User: The target is a DUF3263 domain-containing protein from Mycolicibacterium.

Target sequence: MATLNDLEQRMLDLEREDWSTSPGGKELAIRERLGLRVMRYYQLLNRLITTEAALAYDPITVNRLLRIRDRRHEAREKARA

Starting antibody Fv, numbered sequentially along each chain: VH: EVKLHQSGAELVNPGASVKISCKAPGYSITRFEVEWVKQRPGHGLEWIGEIDPKLRKINYNEKFKDKATFTADTSSNTAYMQLSSLTSDDSAVYYCAKDDVIYWGQGTTVTVSS VL: DIELTQSPSSMYASLGERVTITCKASQDIDEFLNWFQQKPGKSPKTLIYHADELQDGVPSRFSGSGSGQDYSLIISSLEFEDMGIYYCLQTFDDTFTFGGGTKLELK

Reply: All structures and binding outcomes here are computed predictions; none has been measured.

User: The first candidate is heavy Thr30Ser/Lys54Pro with light Leu54Val. Thr30's backbone hydrogen-bonds to target Arg31, while Lys54 and Leu54 rest against target Leu28 and Arg80, respectively. Is this a downgrade from the starting baseline?

Reply: Yes, a large predicted downgrade, with no reliable docking arrangement. Proline may distort its loop, but the edits cannot be separated.

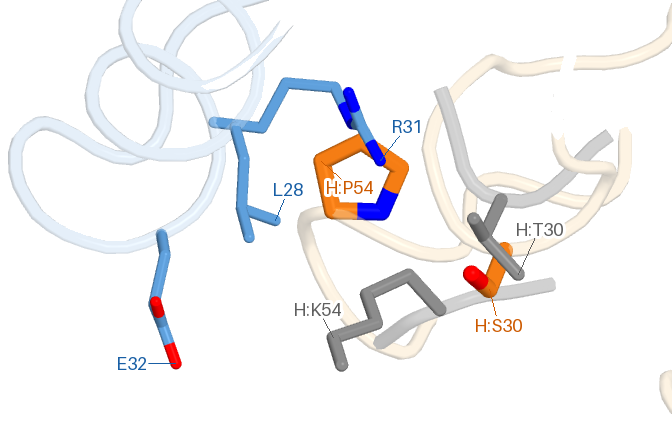
Heavy Thr30Ser/Lys54Pro overlaid on the earlier pose near target Leu28, Arg31 and Glu32, with old side chains gray, new ones orange and target residues blue. These views use one predicted model apiece and draw its polar contacts as dashes; some don't hold up in repeat predictions, and the text doesn't count them.

User: Light His50 touches and hydrogen-bonds to target Met39 and Gln43. Does His50Asn favour or disfavour binding?

Reply: Neither, in the prediction, so the baseline stays. Asn50 only touches Gln43, suggesting those hydrogen bonds are dispensable.

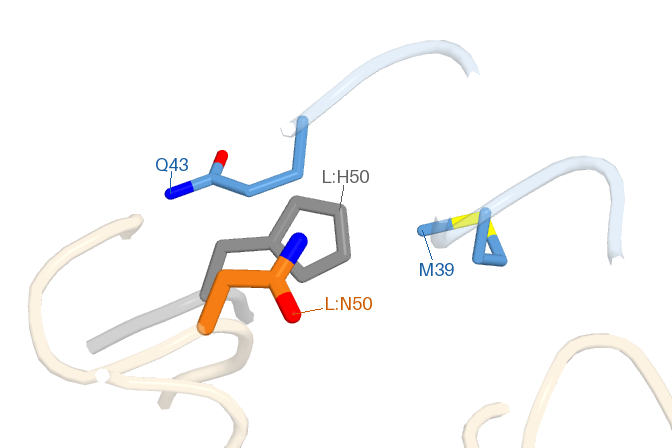
Light His50Asn beside target Met39 and Gln43.

User: Heavy Asp100 forms a salt bridge with target Arg37 and touches Met39. How would you characterise Asp100Glu?

Reply: Predicted binding is impaired. Glu100 touches both and hydrogen-bonds to target Arg40's backbone, but its Arg37 salt bridge disappears, as do those from heavy Glu33 and Glu35. One extra methylene probably upsets this acidic cluster.

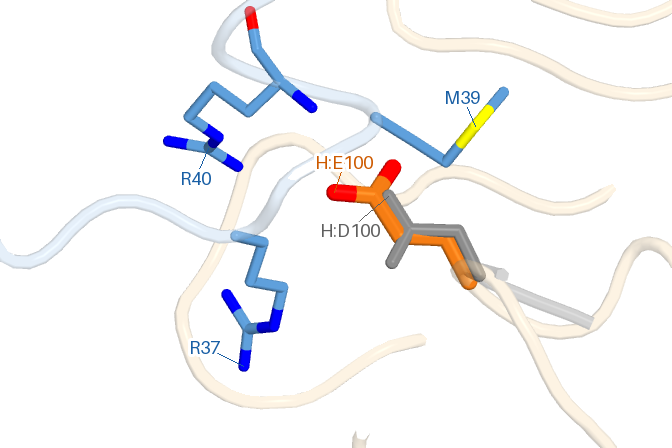
Heavy Asp100Glu beside target Arg37, Met39 and Arg40.

User: Heavy Glu50 and Asp52 pair with target Arg37 and Arg31, respectively; light Phe32 lies against target Arg40 and Gln43. Does heavy Glu50Trp/Asp52Glu with light Phe32Tyr make a weaker binder?

Reply: Yes, much weaker by prediction, and no trustworthy pose emerges. Replacing an Arg37 partner with bulky tryptophan is one plausible cause.

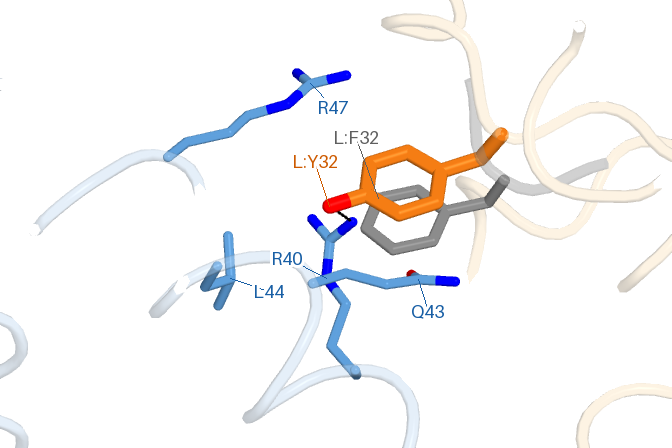
Light Phe32Tyr beside target Arg40, Gln43, Leu44 and Arg47.

User: Next is heavy Arg31Glu/Ile102Thr with light Glu31Gly. Heavy Arg31's backbone bonds to target Arg31, Ile102 contacts target Met39, and light Glu31 grazes target Gln43 and Arg47. Is affinity lost?

Reply: Yes, predicted affinity falls. The heavy backbone bond survives and light Gly31 adds one to Gln43, but Thr102 scarcely reaches Met39. Reduced hydrophobic contact may contribute.

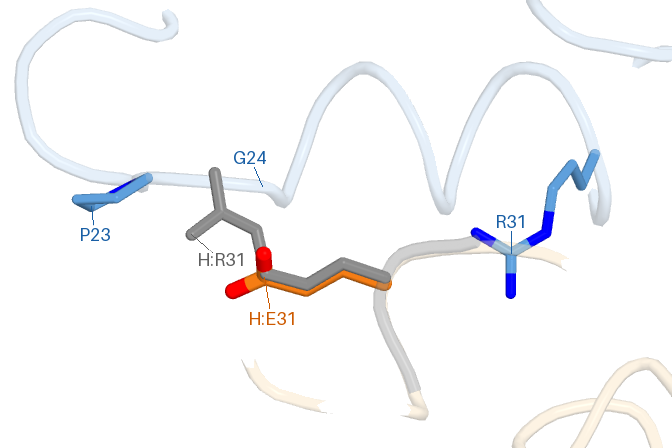
Heavy Arg31Glu beside target Pro23, Gly24 and Arg31.

User: Light Phe96 sits against target Arg37. Is Phe96Leu neutral?

Reply: No, it is predicted to be detrimental. Leu96 hardly meets Arg37, and despite new light-chain contacts elsewhere, heavy Glu33 and Glu35 lose their salt bridges. The ring probably holds the arginine among the acids.

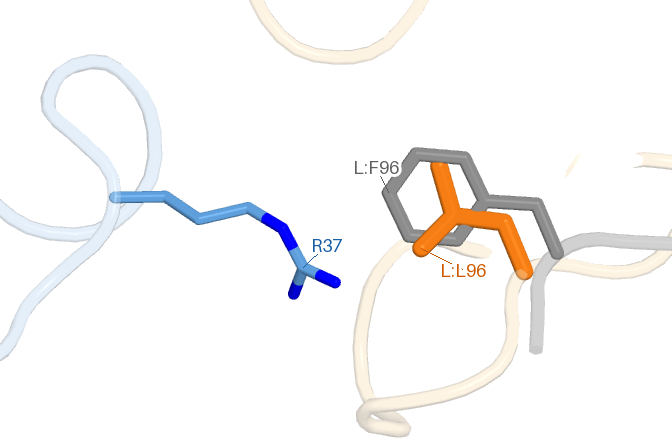
Light Phe96Leu beside target Arg37.

User: Light Tyr49 contacts target Met39, light Phe92's backbone bonds to target Arg40, and light Asp93 brushes that arginine. Is Tyr49Phe/Phe92Tyr/Asp93Leu a downgrade?

Reply: Yes, a predicted downgrade. Phe49 and Tyr92 keep their predecessors' contacts, while Leu93 has no lasting partner. Removing an acid near arginine might matter, but the contacts give no clear explanation.

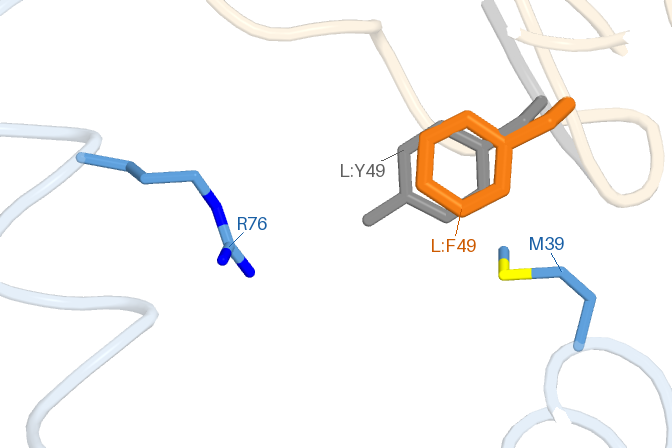
Light Tyr49Phe with target Met39 and Arg76.

User: Light Asp30 holds target Arg47 through a salt bridge and a backbone hydrogen bond. What does Asp30Trp do to binding?

Reply: It strongly disfavours binding in the model. Trp30 leans on Arg47 and its backbone bonds to target Gln43, but the salt bridge goes, as does light Asp56's with target Arg76. Bulk apparently cannot replace charge here.

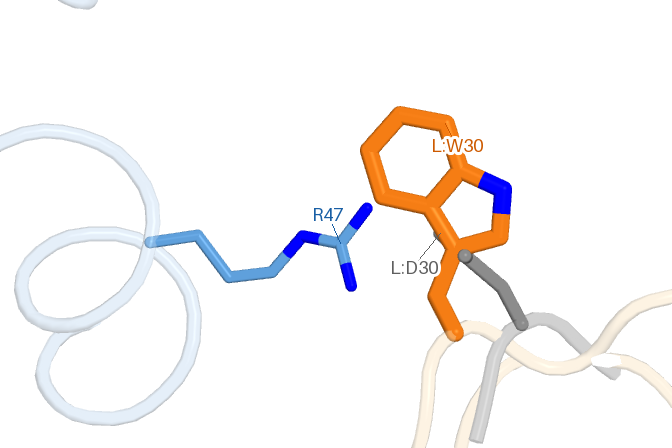
Light Asp30Trp beside target Arg47.

User: Light Tyr49 lies against target Met39. How does Tyr49Asp fare?

Reply: Computed binding is impaired. Asp49 only skims Met39 and target Gln43, and light His50 loses its Gln43 hydrogen bond. A short acid likely covers methionine poorly.

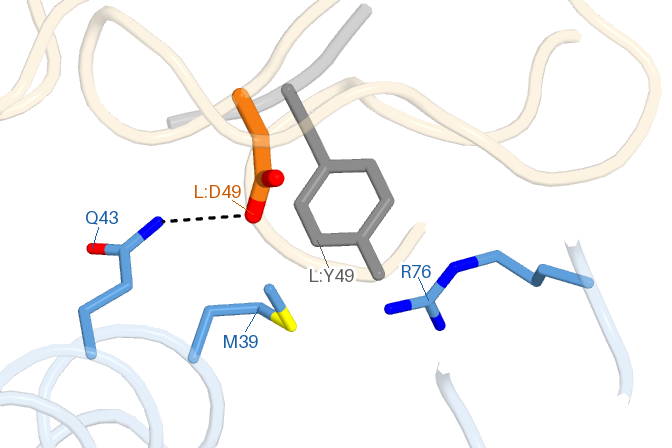
Light Tyr49Asp with target Met39, Gln43 and Arg76.

User: Heavy Arg31 bonds through its backbone to target Arg31, heavy Ile102 touches target Met39, and light Asp56 pairs with target Arg76. Does heavy Arg31Trp/Ile102Leu with light Asp56Gln weaken binding?

Reply: No, predicted binding is stronger, and this becomes the baseline. Trp31 keeps the backbone bond and adds packing against target Pro23 and Gly24; Leu102 still touches Met39, while Gln56 has no stable contact. The added packing may outweigh the lost salt bridge, though no edit is isolated.

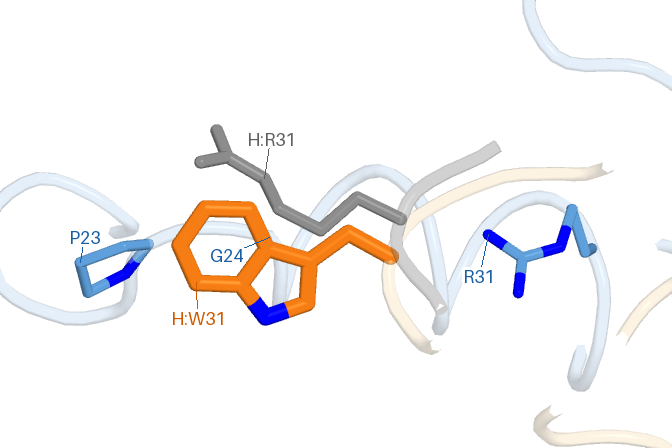
Heavy Arg31Trp beside target Pro23, Gly24 and Arg31.

User: Light Phe32 rests on target Arg40 and Gln43. Does Phe32Gln lose affinity?

Reply: No, it gains predicted affinity and joins the baseline. Gln32 still touches Arg40. Light Asp30 gains a salt bridge to Arg40, and the backbones of light Asp30 and Glu31 bond to Gln43, while light His50, Thr91 and Phe92 each lose a hydrogen bond. Removing the ring seemingly lets the loop settle differently.

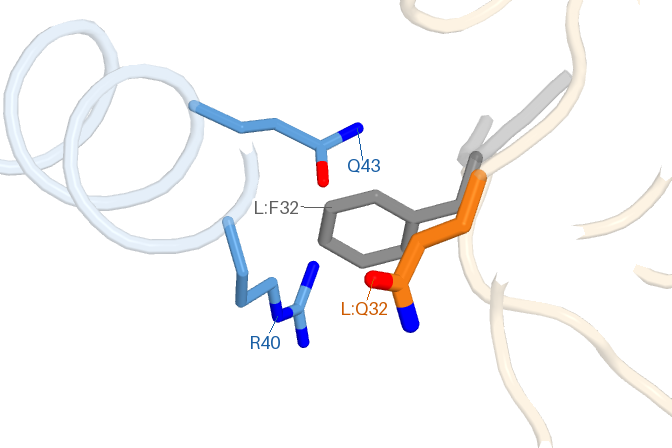
Light Phe32Gln beside target Arg40 and Gln43.

User: Heavy Phe32 grazes target Arg31, light Asp30 bridges target Arg40 and Arg47, and light Glu53 brushes target Asn46 and Arg76. Is heavy Phe32Val with light Asp30Gly/Glu53Trp neutral?

Reply: No, the model finds it very detrimental. Val32 remains marginal and Trp53 meets Asn46. Gly30 keeps its backbone bonds but loses both salt bridges, a likely contributor given Asp30Trp.

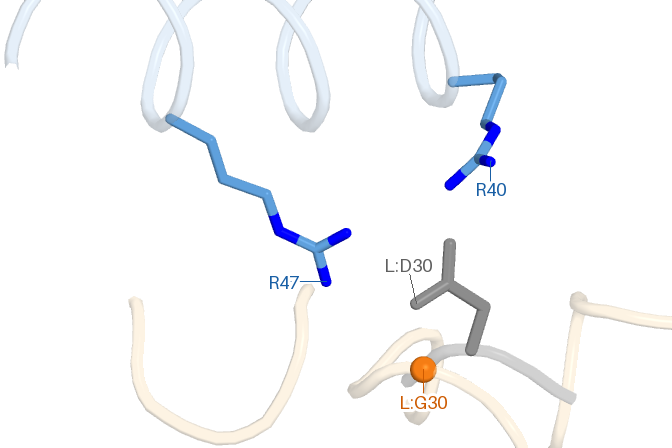
Light Asp30Gly beside target Arg40 and Arg47.

User: Heavy Trp31 covers target Pro23 and Gly24 and hydrogen-bonds to Pro23's backbone. Should Trp31Leu count as a downgrade?

Reply: Yes, according to the prediction. Leu31 retains Gly24 and the backbone bond to target Arg31 but loses Pro23. The indole's broad face and hydrogen-bond donor therefore seem useful.

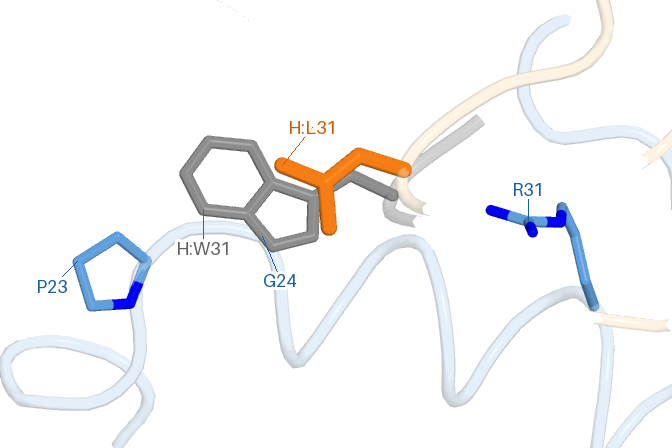
Heavy Trp31Leu beside target Pro23, Gly24 and Arg31.

User: Light His50 now touches target Met39 and Gln43 and bonds to Met39's backbone. Does His50Phe help or hinder?

Reply: It hinders predicted binding. Phe50 adds target Tyr42 but loses the hydrogen bond, and light Tyr49 loses Met39. Since asparagine was tolerated without that bond, crowding seems the likelier cause.

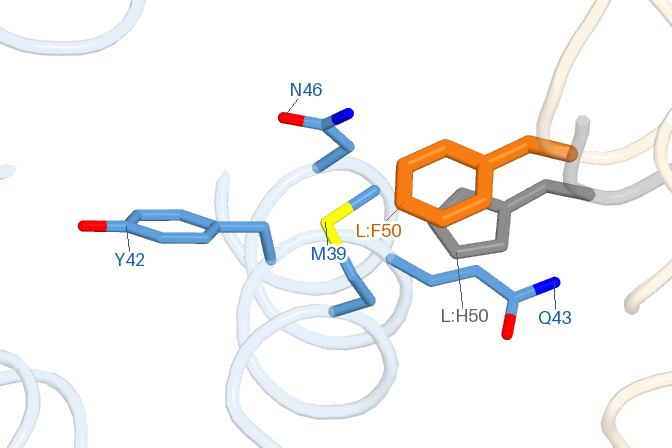
Light His50Phe beside target Met39, Tyr42, Gln43 and Asn46.

User: Heavy Phe32 skims target Arg31, heavy Glu33 pairs with target Arg37, and light Tyr49 contacts target Met39. What comes of heavy Phe32Ser/Glu33Gly with light Tyr49Leu?

Reply: Modelled binding is severely impaired, and the pose moves. Ser32 and Leu49 make only glancing contact, Gly33 nothing steady; heavy Glu35 loses its Arg37 bridge and heavy Trp31 loses target Pro23. Dismantling the acidic cluster probably contributes.

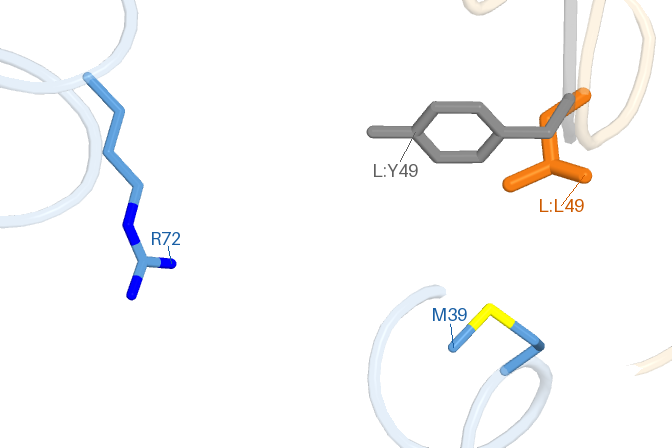
Light Tyr49Leu with target Met39 and Arg72.

User: Light Gln32 touches target Arg40. Does Gln32Ala make a weaker binder?

Reply: No, predicted binding is essentially unchanged, and Gln32 stays. Ala32 just brushes target Gln43, while light Asp30 and Phe92 settle against Arg40. The earlier gain thus probably came from removing phenylalanine.

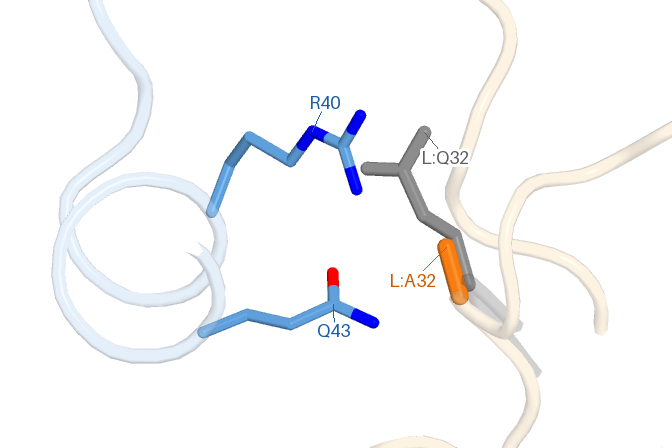
Light Gln32Ala beside target Arg40 and Gln43.

User: Heavy Phe32 lightly touches target Arg31; light Tyr49 and Phe96 contact target Met39 and Arg37, respectively. Does heavy Phe32Asp with light Tyr49Lys/Phe96Ser lose affinity?

Reply: Yes, the predicted loss is large, with no credible pose. Three rings vanish together, including two whose individual replacement already hurt, so the blame may be shared.

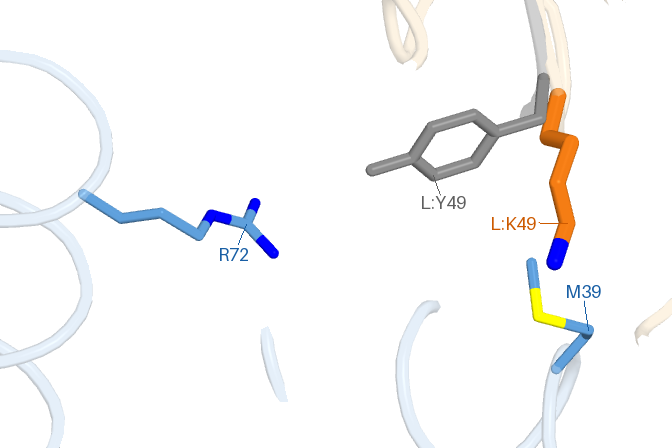
Light Tyr49Lys overlaid on the earlier pose, with target Met39 and Arg72.

User: Which design is best overall, and what does this target want?

Reply: The best carries heavy Arg31Trp/Ile102Leu and light Phe32Gln/Asp56Gln. It is predicted to bind far better than the start, with a confidently modelled interface.

Its sequence is: VH: EVKLHQSGAELVNPGASVKISCKAPGYSITWFEVEWVKQRPGHGLEWIGEIDPKLRKINYNEKFKDKATFTADTSSNTAYMQLSSLTSDDSAVYYCAKDDVLYWGQGTTVTVSS VL: DIELTQSPSSMYASLGERVTITCKASQDIDEQLNWFQQKPGKSPKTLIYHADELQQGVPSRFSGSGSGQDYSLIISSLEFEDMGIYYCLQTFDDTFTFGGGTKLELK

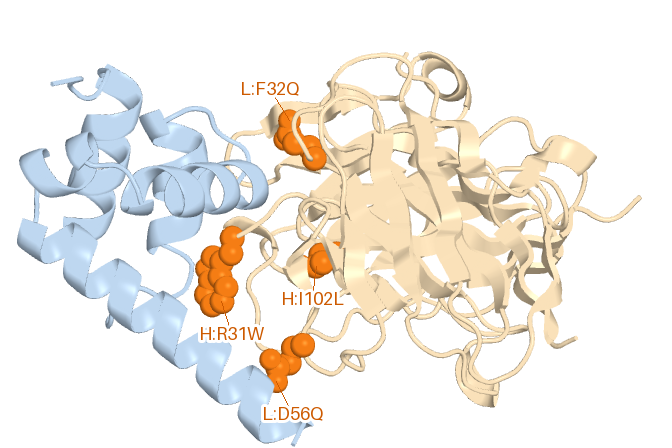
The final complex, with the target pale blue, the binder pale orange and changed side chains as orange spheres.

The predictions favour acids facing the target's arginines. Heavy Glu33, Glu35, Glu50 and Asp100 surround target Arg37, supported by light Phe96's ring. Light Asp30 pairs with target Arg40 and Arg47, and heavy Asp52 with target Arg31, whereas light Asp56's bridge to target Arg76 appears expendable.

They also favour tryptophan at heavy 31 against target Pro23, and hydrophobic cover for target Met39 from light Tyr49 and heavy Leu102. Light 32 suits glutamine or alanine, and light 50 histidine or asparagine.

They argue against lengthening heavy Asp100, removing the acid at light 30, replacing the rings at light 49 or 96 with smaller side chains, and putting phenylalanine at light 32 or 50.